Engineer: The target is a reverse transcriptase-like protein from Enterococcus: MTMGKKKKSYLEIYTDGSYNPEKNQYGWGFVTVIDGKQGFYKYGSGSNPNYLSSRQIGGEIVAVLQGLDYAIFKGYEEVCICYDYDGIEKWADGTWAARSAIAQSCVYLIGQKVKKITVHFKKVKAHANDPFNLTADRLAKKGANQ

The starting antibody Fv is: VH: QVQLVQSGAEVKKPGSSVKVSCKASGGSIRNFAISWVRQAPGQGLEWMGWIVRLIDWINYAQKFQGRVIITADESSNTAYMELNSLKSEDTAVYYCAKAEFRLGGPFANSYISALDIWGQGTMVTVSS VL: DIVLTQTPLSLPVSLGDQASISCRSSQSLLQINGNTMLHWYLQKPGQSPKLLIYKASNRFSGVPDRFSGSGSGTDFTLKISRVEAEDLGVYFCSQNVLQRLYTFGAGTKLELK

How does it sit?

Analyst: I'll mark binder residues HC or LC for heavy or light chain, numbered sequentially along each; unmarked residues are the target's. In CDR-H3, HC Pro106 and HC Phe107 fill a largely hydrophobic patch around Trp91. CDR-H2 lies against Lys115, CDR-L1 covers His120, and CDR-L3 meets Thr118. All structures and outcomes here are computed, so real binding may differ.

Engineer: Give me a call on HC Asp56→Leu: keep, cut, or indifferent?

Analyst: Indifferent; predicted binding is flat, so aspartate stays. This CDR-H2 position hydrogen-bonds to Lys115 through its backbone, which leucine also does.

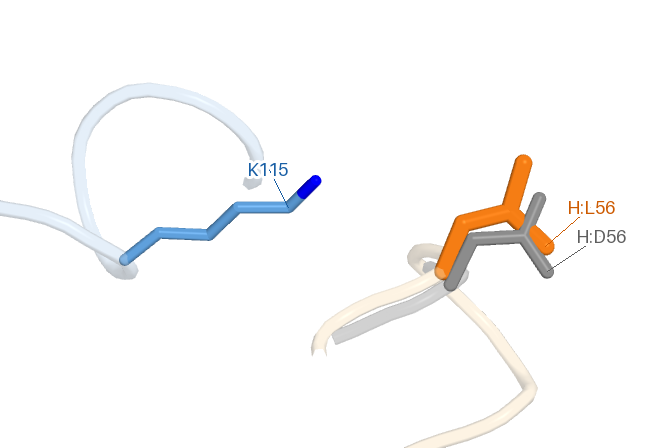
HC Asp56→Leu beside Lys115, with the old side chain gray, the new orange and the target blue. Throughout, dashed lines are the polar contacts of just the one model drawn; the description keeps to bonds found in a majority of the models.

Engineer: Does HC Gly105→Leu with LC Ile32→Asn give the target a stronger partner?

Analyst: No, a far weaker one is predicted, with no reliable placement. HC Gly105 only grazes Trp96 and Val107, whereas LC Ile32 nestles among Tyr10, Val79, Cys80 and His120. Polar asparagine may suit that niche poorly, but either swap could be responsible.

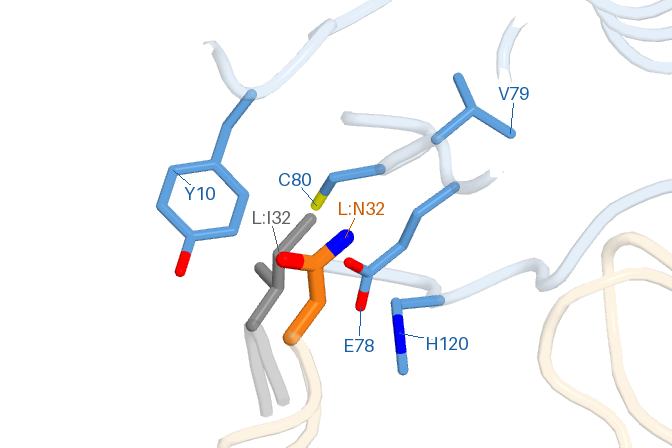
LC Ile32→Asn overlaid on the earlier pose, near Tyr10, Cys80 and His120.

Engineer: Your verdict on HC Asp56→Trp with HC Trp57→Gln: tighter, looser, or the same?

Analyst: Much looser in the model, which settles on no pose. HC Trp57 rests against Val114 and Lys115, and a tryptophan one position earlier apparently cannot replace it.

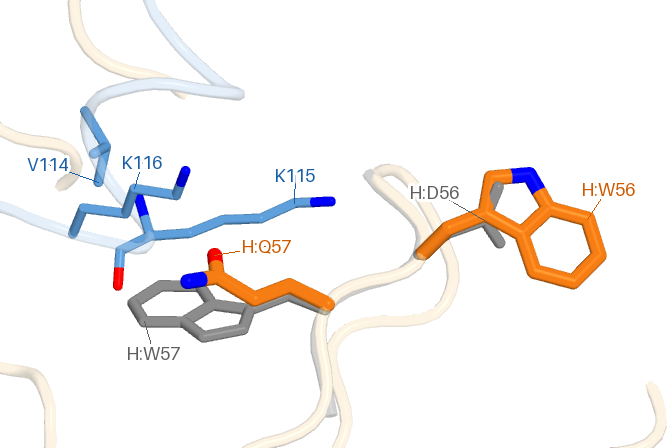
HC Asp56→Trp and HC Trp57→Gln on the earlier pose, beside Val114, Lys115 and Lys116.

Engineer: Keep or cut HC Phe107→Arg with LC Arg100→Tyr?

Analyst: Cut; predicted binding worsens sharply and the placement is uncertain. HC Phe107 sits among Tyr83, Ile88 and Trp91, where burying a charge could be costly. CDR-L3's LC Arg100 only skims the target, but its share cannot be separated.

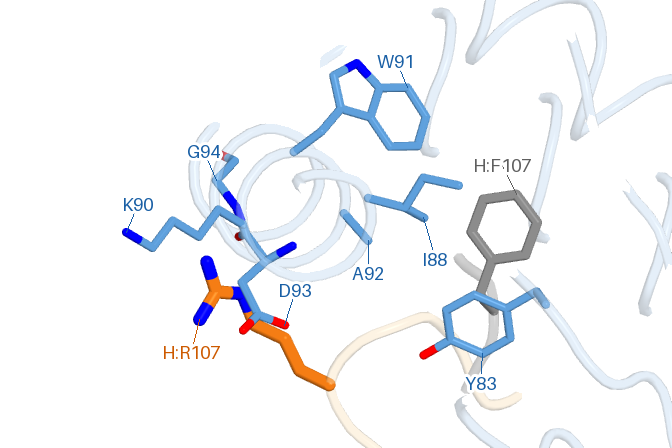
HC Phe107→Arg on the earlier pose, near Tyr83, Ile88 and Trp91.

Engineer: Does HC Trp57→Arg with LC Val97→Leu make a stronger partner?

Analyst: No, the model expects a much weaker one and cannot place it confidently. LC Val97 hardly reaches Thr118, so I suspect losing the broad HC Trp57 ring over Val114 and Lys115.

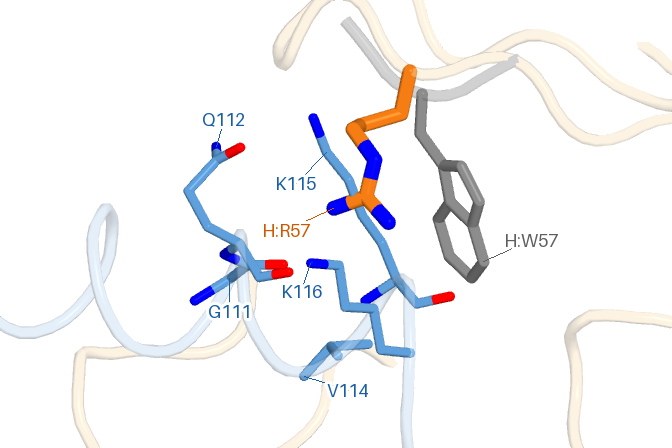
HC Trp57→Arg on the earlier pose, near Gly111, Val114 and Lys115.

Engineer: Tighter or looser with HC Leu54→Val and LC Leu98→Lys?

Analyst: Tighter, by prediction, and this mutant becomes the working design. HC Val54 brushes Tyr108, where leucine has no steady contact. LC Lys98 gives up leucine's packing against Glu77 but retains the backbone bond to Thr118.

The pose shifts too: HC Arg102 forms a salt bridge with Asp93, HC Asp56 hydrogen-bonds to Tyr108, and HC Leu103 reaches Val114. Meanwhile HC Pro106 leaves Trp91 and Cys106, and HC Phe107 leaves Ile61. Neither swap can take sole credit.

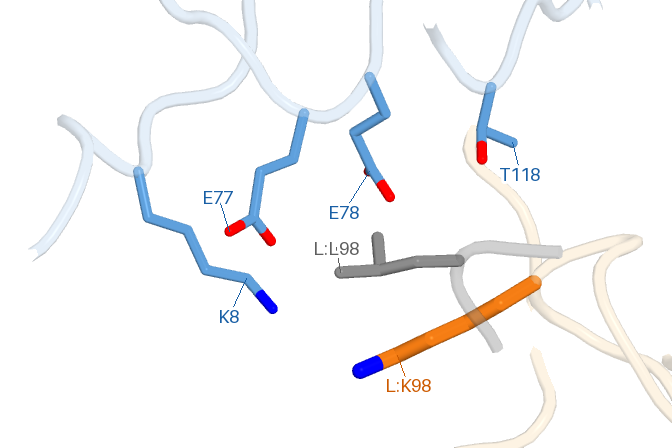
LC Leu98→Lys near Glu77, Glu78 and Thr118.

Engineer: What's the call on LC Ile32→Ser?

Analyst: Cut; computed binding falls steeply. Serine retains Tyr10 but loses Glu78, Cys80 and His120, suggesting this niche needs nonpolar bulk. The binder moves, breaking the Asp93 and Tyr108 links.

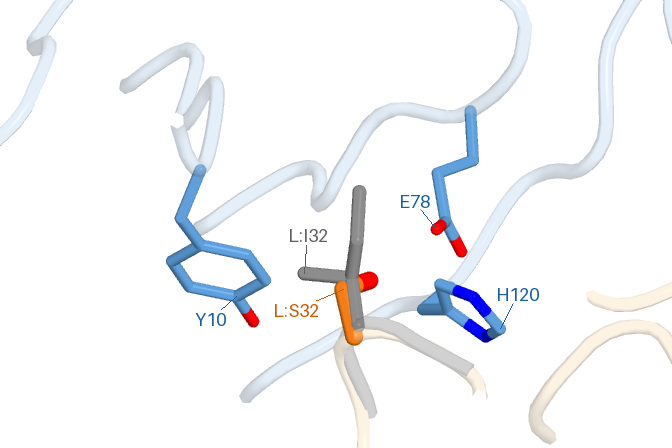
LC Ile32→Ser near Tyr10, Glu78 and His120, with the old binder on the new pose.

Engineer: Could you check whether HC Tyr111→Phe makes a stronger partner?

Analyst: No, an equivalent one is predicted, so tyrosine stays. Both rings lie against Val114 and Val119, and phenylalanine adds Phe121. This CDR-H3 hydroxyl looks dispensable.

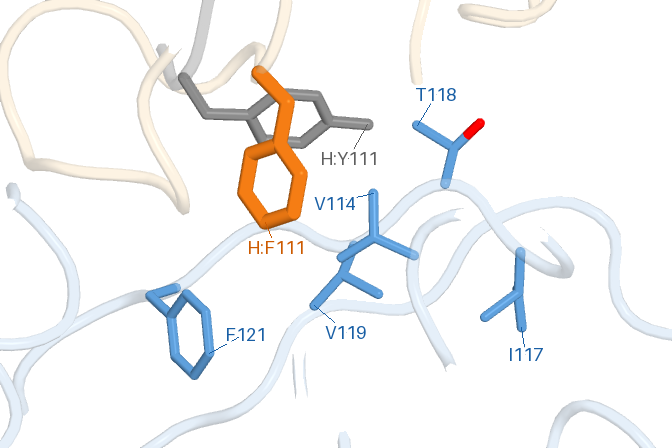
HC Tyr111→Phe beside Val114, Val119 and Phe121.

Engineer: Your verdict on HC Phe107→Asp with LC Gln31→Asn?

Analyst: Far looser as modelled, without a dependable pose. HC Phe107 now only grazes Glu89, which aspartate might repel. LC Gln31 leans on His120, which shorter asparagine might miss. Either could matter.

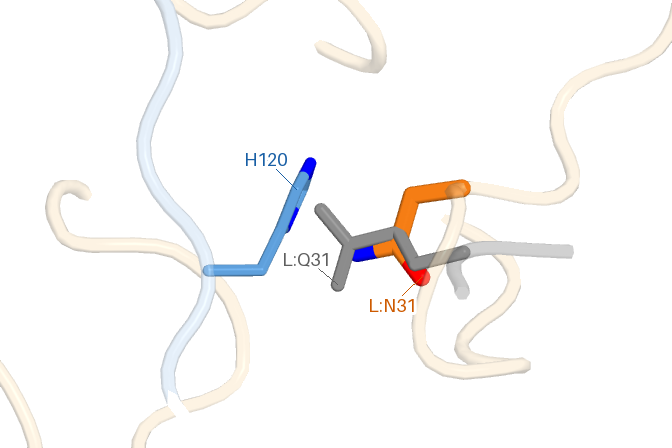
LC Gln31→Asn beside His120.

Engineer: Keep or cut LC Arg100→Leu?

Analyst: Cut; expected binding is much worse. In the working design, arginine hydrogen-bonds to the backbone of Val114 and Lys115. Leucine's side chain cannot donate such bonds and merely skims Lys115 and Thr118. The Asp93 salt bridge also goes.

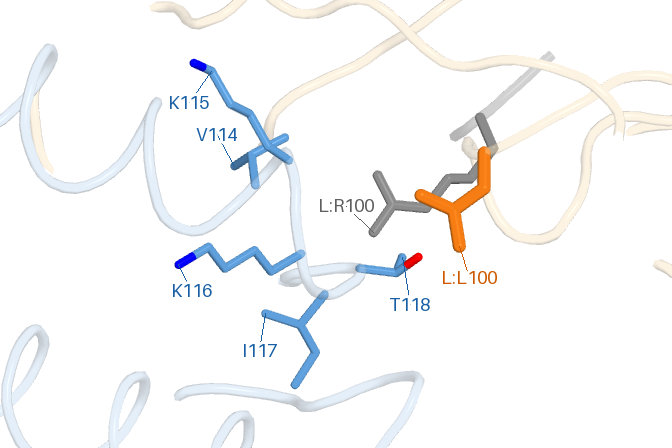
LC Arg100→Leu near Val114, Lys115 and Thr118.

Engineer: Does HC Ile55→Gly with HC Pro106→His give a stronger partner?

Analyst: No, a far weaker one in the prediction. HC Ile55 covers Gly111 and bonds through its backbone to Gln112; glycine just brushes Tyr108. HC position 106 makes little contact either way. Both swaps could loosen their loops, and the Asp93 and Tyr108 links disappear.

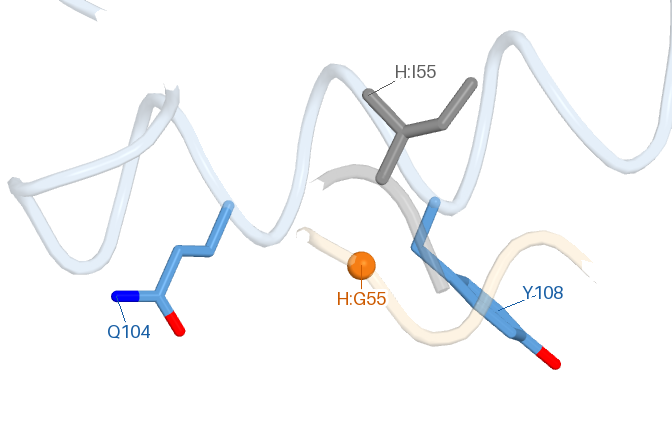
HC Ile55→Gly near Gln104 and Tyr108, with the old binder on the new pose.

Engineer: Tighter or looser with HC Leu103→Tyr and LC Lys98→Asp?

Analyst: Much looser, as computed. HC Leu103 fits against Val107, Ile110 and Val114. Tyrosine adds hydrogen bonds to the backbone of Val107 and Gly111, but LC Asp98 loses the Thr118 bond, and the shifted pose drops the Asp93 and Tyr108 links. New bonds need not repay losses elsewhere.

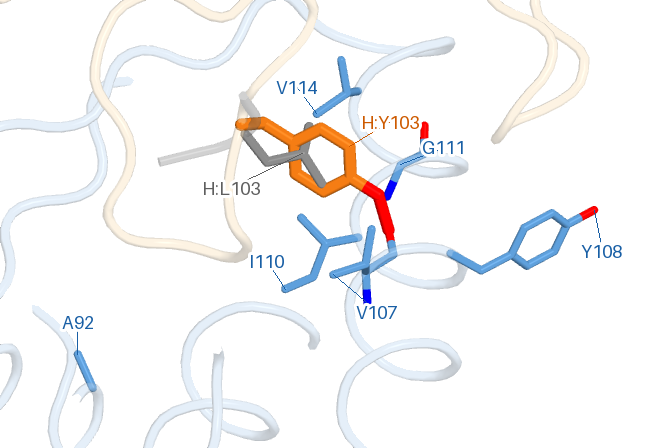
HC Leu103→Tyr among Val107, Ile110, Gly111 and Val114.

Engineer: Give me a call on HC Gly104→Tyr with LC Ile32→Val.

Analyst: Indifferent; predicted binding holds level, and neither is adopted. HC Tyr104 settles against Phe121, which glycine scarcely reaches. LC Val32 retains Tyr10 and Cys80 but loses Glu78 and His120. A gain may offset a loss, or both may be neutral.

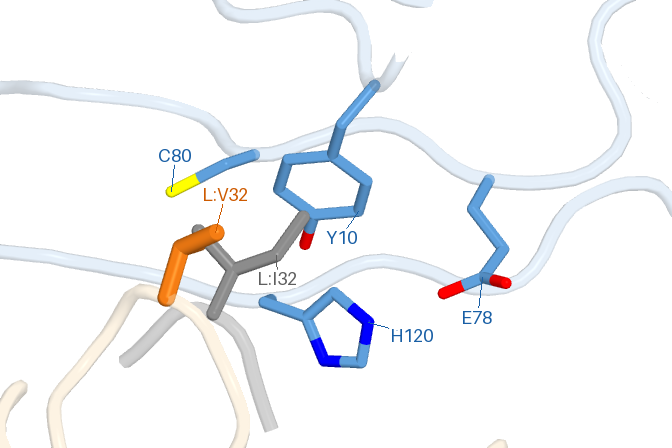
LC Ile32→Val beside Tyr10, Glu78, Cys80 and His120.

Engineer: Is HC Leu103→Tyr with LC Arg100→Ser a stronger partner?

Analyst: No, the model gives a much weaker one with no trustworthy pose. Serine is probably too short for arginine's bonds to Val114 and Lys115, and tyrosine may crowd leucine's site by Val107.

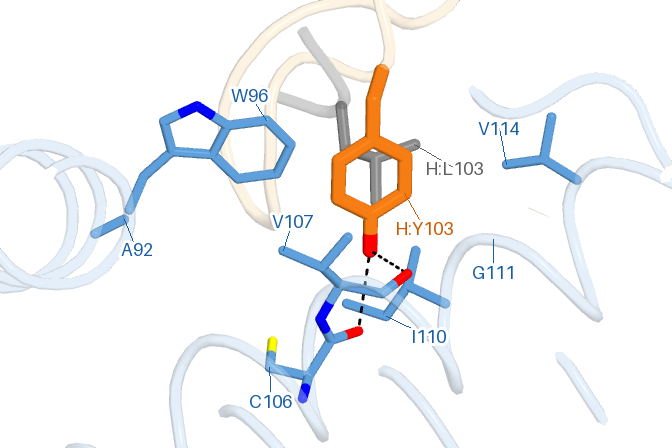
HC Leu103→Tyr near Ala92, Val107 and Ile110.

Engineer: Your verdict on LC Gln31→Ser with LC Lys98→Thr?

Analyst: Far looser by prediction, with the placement unresolved. Serine may lose glutamine's contact with His120, while branched threonine might disturb the backbone bond to Thr118.

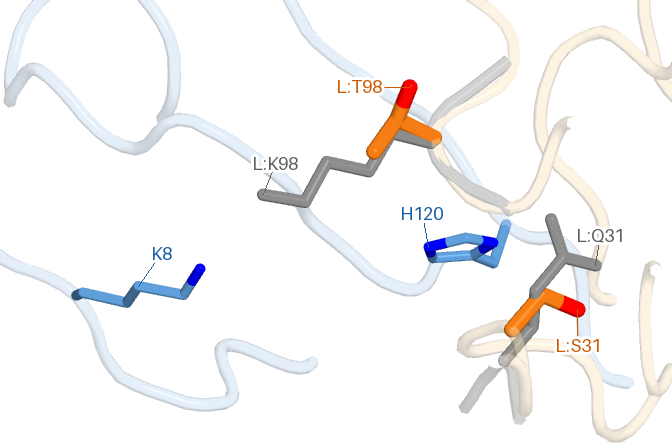
LC Gln31→Ser and LC Lys98→Thr on the earlier pose, with Lys8 and His120.

Engineer: Keep or cut HC Tyr111→Pro?

Analyst: Keep; predicted binding improves, and proline joins the working design. It only grazes Val114 and Val119, where tyrosine sits snugly, so the contacts don't explain the gain. Proline may stiffen CDR-H3 in a useful shape.

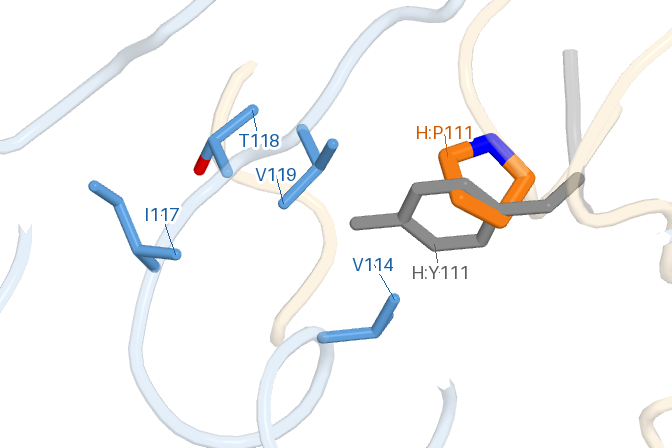
HC Tyr111→Pro near Val114 and Val119.

Engineer: Which design comes out best?

Analyst: The one carrying HC Leu54→Val, HC Tyr111→Pro and LC Leu98→Lys. It is predicted to bind far better than the start, with moderate confidence in its interface: VH: QVQLVQSGAEVKKPGSSVKVSCKASGGSIRNFAISWVRQAPGQGLEWMGWIVRVIDWINYAQKFQGRVIITADESSNTAYMELNSLKSEDTAVYYCAKAEFRLGGPFANSPISALDIWGQGTMVTVSS VL: DIVLTQTPLSLPVSLGDQASISCRSSQSLLQINGNTMLHWYLQKPGQSPKLLIYKASNRFSGVPDRFSGSGSGTDFTLKISRVEAEDLGVYFCSQNVKQRLYTFGAGTKLELK

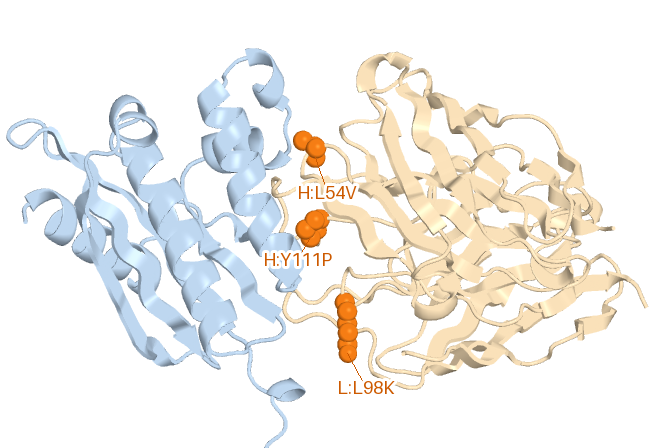
The final complex, with the target pale blue, the binder pale orange and changed side chains as orange spheres.

Engineer: So what does this target want?

Analyst: The predictions favor a branched hydrophobic residue at LC 32, against Tyr10 and Cys80, and arginine at LC 100, reaching the backbone around Lys115. Single swaps support both. They also favor proline over an aromatic ring at HC 111. The HC Arg102 salt bridge to Asp93 accompanies the better designs, though no swap tests it directly.

Paired swaps suggest, less firmly, preserving nonpolar packing by HC Ile55, HC Trp57 and HC Leu103 along the helix from Val107 to Lys115, plus LC Gln31 against His120 and the LC Lys98 backbone bond to Thr118. The predictions argue against a small polar residue at LC 32, losing the long hydrogen-bond donor at LC 100, and, tentatively, charge at HC 107 or tyrosine at HC 103.